We start with a nanobody modelled against a PqqD family protein from Novosphingobium sp. TH158.

Target sequence: MAMTEHTRISRRETVVSADVSDDAILLDIDSGYFFQLNRTAARIWRLLETPQTLGELTHSLRSSFPADGDAIPADLHVFVADLVDRGIVVAAAG

Starting design: QVQLQESGGGLVQAGGSLRLSCAASGHTFSNYIMGWFRQAPGKEREFVGAINMGDGFTSYADSVKDRFTISRDNAKNTVYLEMNNLKPEDTAVYYCAASRAPFLLPLNPGTYDYWGQGTQVTVSS

Computed backbone of the complex, before any changes:
């Protein structure tokens, strides 16, 4: 049930994206729904061009946002859980 | 149950300004996306803009960018749409909508769970 630092996250193949400045727009081809991601969420999405573990994502985000380092693991878990719930990414045991 | 009520619509001359409000009742909306949509006669409901009530992130349709501003007051569970430099093509019924989407800002009407009844905005030349 709980995600760990070893949980692997990957984009679902039905979701395509386009960069809009620092943001991103996602389209789920199956549903036809669009979503806008802000700069931070878009960076996470770009890291997921290849599958990543939560630990790898946390490390990359701490390097990019050092002032936010303590909050990153909790915020990332909530964000990824939302993406999994909406069928935008897949989470698998590491 | 969540209820949304728009107010502030009316008749305004082209070039004028108008401020719409959307008051939400039933729950605290700090974890919601609040969106504005509009529908002109014979047309589909189109996205105007939206705000994440938690962090204040906003998105706007290109047609209203730089003229409309969305703001929030979490203490009052209220979102505002400030419309400046209004044009006749802005004439429509304006709807407030809400979606539980803490990190994704939905752009489609079908991704919003709650809707207000709408308020008419008419821009005359």
């Amino acid at each position: 049930m709980a995600m760990t630092e070893h949980t692997r996250i990957s984009r679902r193949e039905t979701v395509v994206s386009a960069d809009v400045s620092d943001d991103a727009i996602l389209l789920d081809i199956d549903s036809g729904y669009f979503f806008q991601l802000n700069r931070t969420a878009a960076r996470i999405w770009r890291l997921l061009e290849t599958p990543q573990t939560l630990g790898e994502l946390t490390h990359s985000l701490r390097s990019s946002f050092p002032a936010d380092g303590d909050a990153i693991p909790a915020d990332l878990h909530v964000f990824v859980a939302d993406l999994v719930d909406r069928g935008i990414v897949v989470a698998a045991a590491g | 149950q969540v209820q949304l009520q728009e107010s502030g619509g009316g008749l305004v001359q082209a070039g004028g300004s108008l401020r719409l409000s959307c008051a939400a009742s039933g729950h605290t909306f700090s974890n919601y996306i609040m969106g504005w949509f509009r529908q002109a006669p014979g047309k589909e409901r189109e996205f105007v803009g939206a705000i994440n009530m938690g962090d204040g992130f906003t998105s706007y349709a290109d047609s209203v960018k730089d003229r409309f501003t969305i703001s929030r007051d979490n203490a009052k569970n209220t979102v505002y749409l400030e419309m400046n430099n209004l044009k006749p093509e802005d004439t429509a019924v304006y709807y407030c909508a809400a979606s539980r989407a803490p990190f994704l800002l939905p752009l489609n009407p079908g991704t919003y769970d709650y809707w207000g009844q709408g308020t008419q905005v008419t821009v005359s030349s």

All structures and binding effects here are predicted by computation, and none is measured. Numbering is sequential along each chain rather than by an antibody scheme.

The binder's CDR3 loop lies along a target strand, with Leu105 and Leu107 forming backbone hydrogen bonds to target Gln36 and Phe34. Binder Phe103 and Leu104 cover hydrophobic residues nearby, while Asn108 and Thr111 rest against target Tyr33. From CDR2, Phe57 and Ser59 reach target Gln36.

## Round 1

Q: What do S59H and N108Y do to the starting design?

A: They make it less likely to bind, by the model. Binder Ser59 normally hydrogen-bonds to target Gln36, and Asn108 to the backbone of target Phe34. Larger rings may disrupt those bonds, but the variant has no reliable placement to check. We keep the starting design.

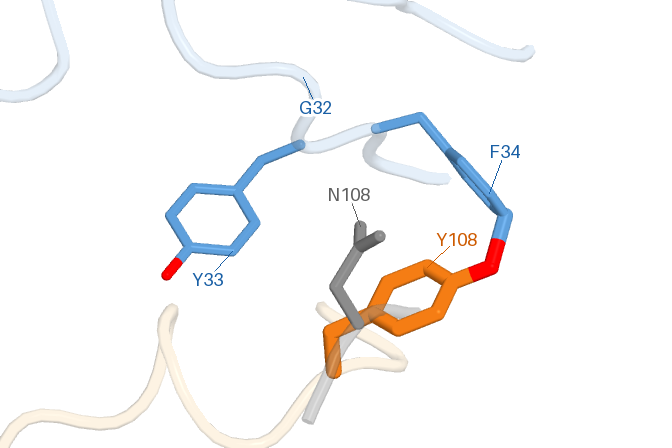
N108Y is shown with the old side chain in gray, the new in orange, and target Gly32, Tyr33 and Phe34 in blue. In every panel, a dashed line is a polar contact in that particular model; the text goes by what most predictions agree on, which may be fewer bonds.

## Round 2

Q: How does a more flexible side chain, L104M, fare?

A: It ranks about the same, so leucine stays. Both side chains touch target Phe35, Leu37 and Leu83, and methionine also reaches target Arg86. This greasy patch seems to accept either.

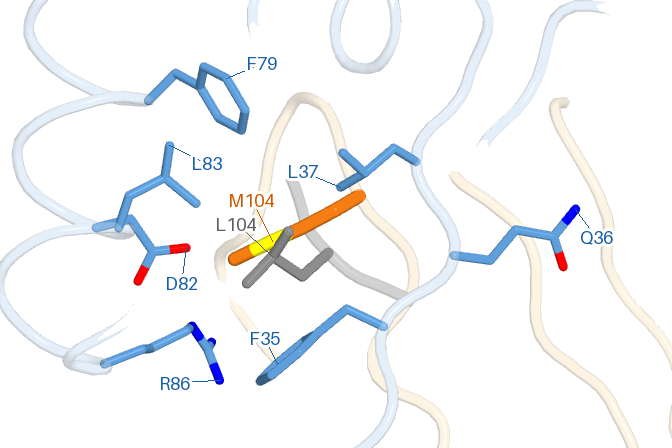
L104M is shown among target Phe35, Gln36, Leu37, Phe79, Asp82, Leu83 and Arg86.

## Round 3

Q: What about L105F with P106R?

A: The pair ranks lower and is dropped. Binder Leu105 pairs its backbone with target Gln36, and Pro106 grazes target Phe34 and Phe35. The variant's position is uncertain, but added bulk or the loss of proline's rigidity could disturb the strand pairing.

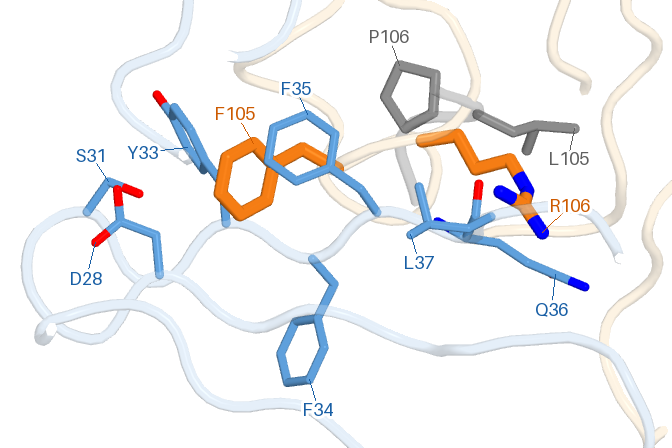
L105F and P106R are overlaid on the earlier design's pose, near target Tyr33 through Leu37.

## Round 4

Q: What happens with two acidic replacements, D55E and T111D?

A: By the model, binding becomes less likely, and neither is kept. Binder Asp55 only brushes target Asn38, whereas Thr111 leans on target Tyr33. A carboxylate may suit that ring poorly, though no dependable complex emerges to show it.

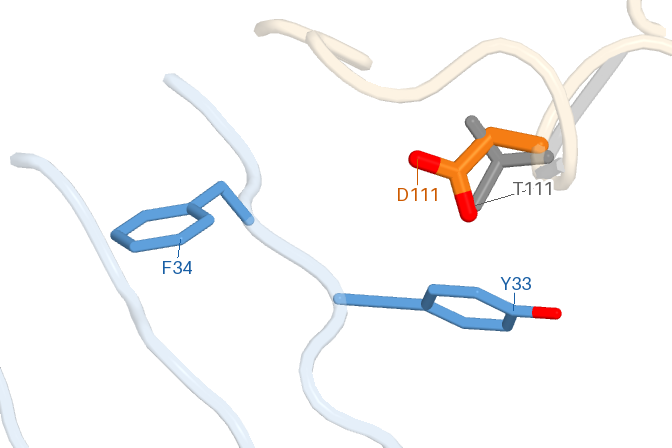
T111D is overlaid on the earlier design's pose, beside target Tyr33 and Phe34.

## Round 5

Q: Does removing a charge with R100A matter?

A: The ranking is essentially unchanged, and arginine stays. Binder Arg100 skims target Arg86, and alanine makes no lasting contact, so the long side chain appears to contribute little.

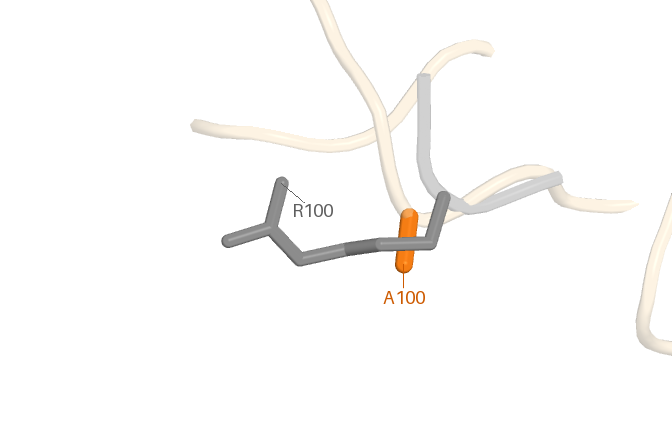
R100A is shown with no target residue close enough to draw.

## Round 6

Q: Where do A101L and T111S leave us?

A: They rank lower, leaving the starting design in place. Binder Ala101 lightly touches target Arg86, and Thr111 meets target Tyr33. Leucine adds bulk while serine loses a methyl group. Either might hurt, and the variant cannot be placed with confidence.

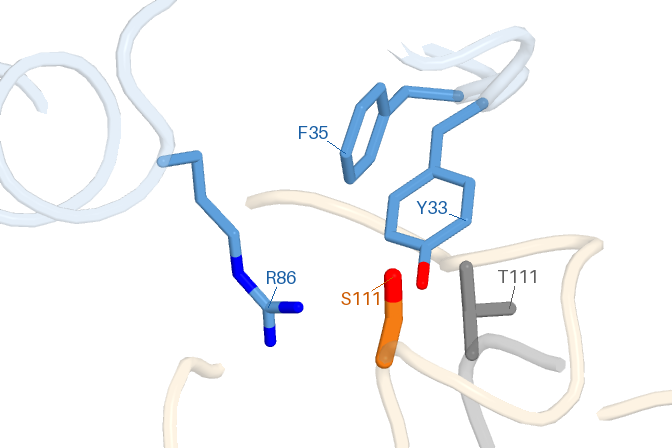
T111S appears with target Tyr33, Phe35 and Arg86.

## Round 7

Q: What follows from P102L and L105I?

A: The variant ranks far higher and becomes the best design so far. Binder Pro102 only grazes target Asp82, but Leu102 settles against target Val78 on a helix. Ile105 retains the backbone bond to target Gln36, while Leu104 loses contact with target Leu83. The new hydrophobic contact may help, as may isoleucine's preference for an extended backbone, and we cannot separate the two.

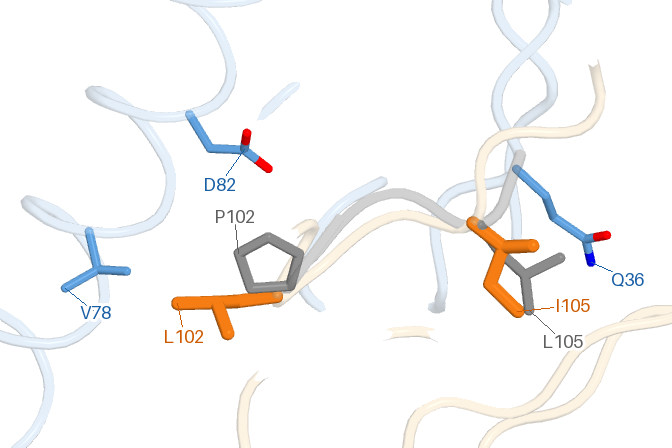
L105I and P102L are shown with target Gln36, Val78 and Asp82.

## Round 8

Q: How does this design take the larger side chains of L107W and T111L?

A: It becomes far less likely to bind, by the model, so both are discarded. Binder Leu107 bonds to the backbone of target Phe34 and touches target Phe34 and Phe35, while Thr111 meets target Tyr33 and Phe35. The variant finds no convincing position, perhaps because these aromatic rings leave little room.

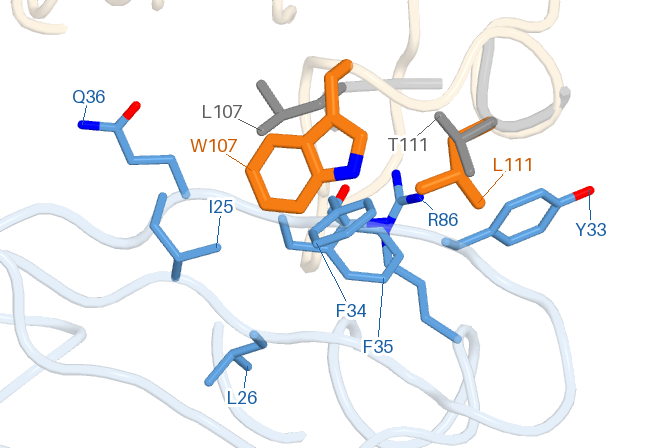
L107W and T111L are overlaid on the earlier design's pose, with target residues including Tyr33, Phe34 and Phe35.

## Round 9

Q: And the polar rings of F103Y and P106H?

A: These rank far lower and are set aside. Binder Phe103 lies against target Asp75 and Phe79, and Pro106 against target Phe35. Burying polar groups there could be costly, although the new contacts are unresolved.

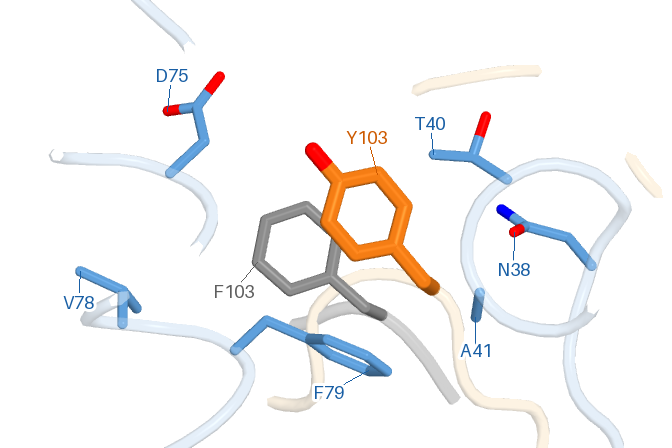
F103Y is shown among target Asn38, Thr40, Ala41, Asp75, Val78 and Phe79.

## Round 10

Q: What if we combine F103N and N108Y?

A: The model finds binding far less likely, and we keep neither. The binder loses the ring that meets target Phe79, along with the asparagine that hydrogen-bonds to the target backbone at Gly32 and Phe34. With no trustworthy pose, either loss remains a plausible cause.

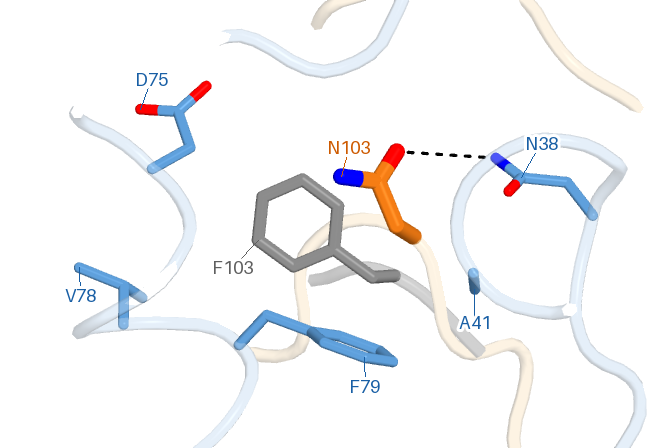
F103N appears with target Asn38, Ala41, Asp75, Val78 and Phe79.

## Round 11

Q: What does G110R do alone?

A: It ranks far lower and is rejected. Binder Gly110 just brushes target Tyr33, and the arginine variant has no settled placement. That faint contact explains little, but a long, charged side chain may not fit this part of the loop.

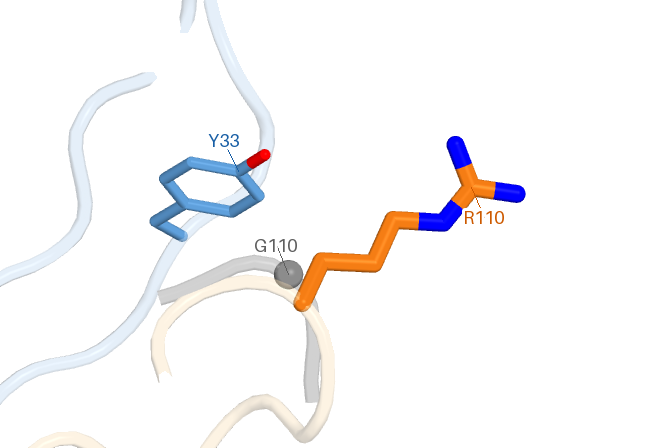
G110R is shown beside target Tyr33.

## Round 12

Q: How about R100S with G110P?

A: This pair ranks higher and is carried forward. Binder Pro110 rests against target Tyr33, while Ser100 gives up the backbone hydrogen bond that Arg100 makes to target Arg86 in the round 7 design. Proline's compact ring may suit the aromatic surface and steady the loop, though it is not tested alone.

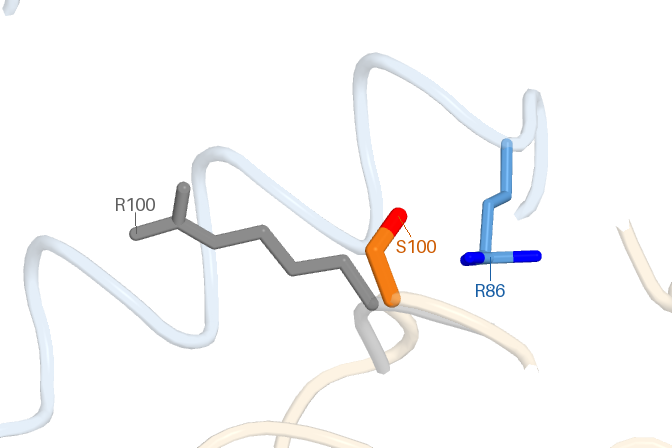
R100S is shown near target Arg86.

## Round 13

Q: What comes of A101Y and N108V?

A: The design ranks lower, so neither stays. Unlike the alanine, binder Tyr101 lies firmly against target Phe35 and Arg86. Val108 touches target Tyr33 and Phe34 but lacks asparagine's hydrogen bond to the latter's backbone. Binder Ser100 and Phe103 gain contacts, while Leu102 leaves target Val78. The losses may outweigh the added contact.

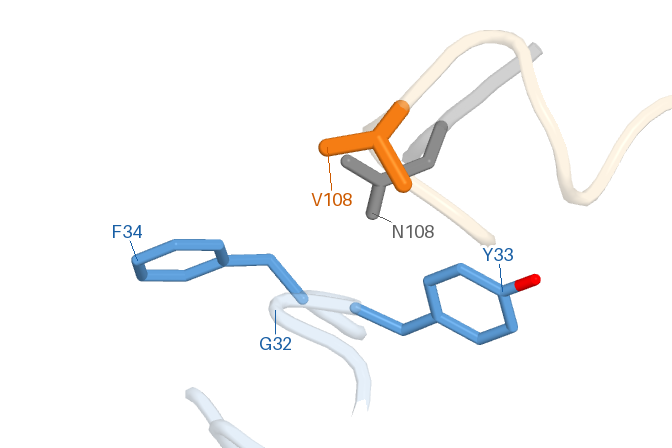
N108V appears with target Gly32, Tyr33 and Phe34.

## Round 14

Q: What does adding a hydroxyl through F57Y change?

A: The design is more likely to bind, by the model, and becomes the best design so far. Binder Tyr57 keeps phenylalanine's contacts with target Asp23, Gln36 and Asn38, and adds hydrogen bonds to target Asp23, Gln36 and the Leu37 backbone. This polar patch seems to reward a ring that can also hydrogen-bond.

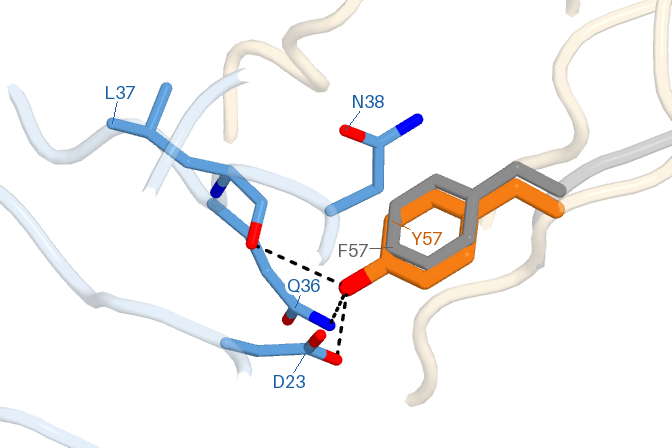
F57Y is shown among target Asp23, Gln36, Leu37 and Asn38.

## Round 15

Q: Where do N52S and S100K rank?

A: Higher, and both are kept. Binder position 52 has no steady target contact either way, while Lys100 restores the backbone bond to target Arg86. Binder Thr58 and Phe103 gain backbone hydrogen bonds to target Gln36 and Asn38, respectively. Leu102 trades a backbone bond to target Asp82 for contact with target Asp75. This suggests a small resettling of the loops, which either mutation could cause.

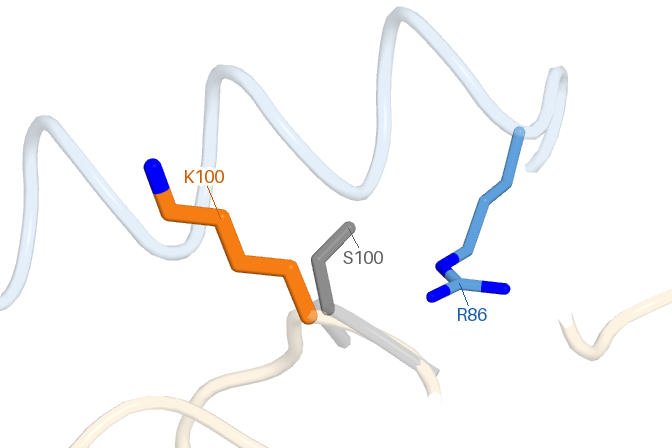
S100K is shown beside target Arg86.

## Round 16

Q: What do the charges of S99D and T111R bring?

A: The variant ranks far lower and is dropped. Binder Asp99 turns serine's hydrogen bond with target Arg86 into a salt bridge. Arg111 still meets target Tyr33 and Phe35, but brings positive charge close to that same arginine. Repulsion may outweigh the bridge, and losses elsewhere, including binder Thr58's bond to target Gln36, may add to the cost.

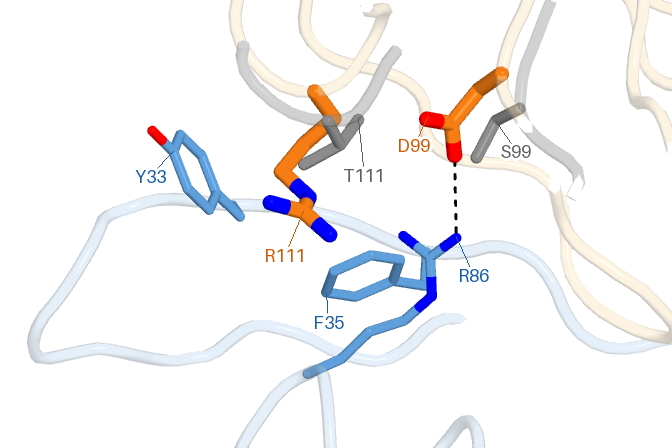
T111R and S99D appear with target Tyr33, Phe35 and Arg86.

## What this target wants

The best design overall comes from round 15 and ranks far higher than the start. It carries N52S, F57Y, R100K, P102L, L105I and G110P, and its interface is confidently predicted.

Final design: QVQLQESGGGLVQAGGSLRLSCAASGHTFSNYIMGWFRQAPGKEREFVGAISMGDGYTSYADSVKDRFTISRDNAKNTVYLEMNNLKPEDTAVYYCAASKALFLIPLNPPTYDYWGQGTQVTVSS

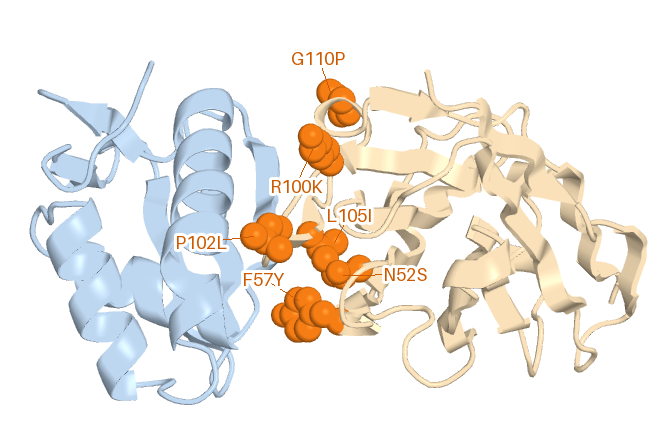
The final complex shows the target in pale blue, the binder in pale orange, and side chains changed from the start as orange spheres.

The predictions favor a CDR3 whose backbone pairs with the target's, joining binder positions 103, 105 and 107 to target Asn38, Gln36 and Phe34. Hydrophobic side chains surround this pairing: binder Leu102 and Phe103 against the target's helices, and leucine or methionine at 104 against target Phe35 and Leu37.

Around target Tyr33 and Phe35, they favor compact binder residues: Pro106, Pro110, Thr111 and the hydrogen-bonding Asn108. Polar sites take hydrogen bonds, with binder Tyr57, Thr58 and Ser59 around target Gln36, and binder Ser99 and the Lys100 backbone at target Arg86. Only Tyr57 is isolated as an improvement.

The predictions argue against arginine at binder position 110. Less directly, since the evidence comes from paired mutations, they discourage more polar replacements for Phe103, the loss of Asn108, and bulk or charge at 106, 107 and 111.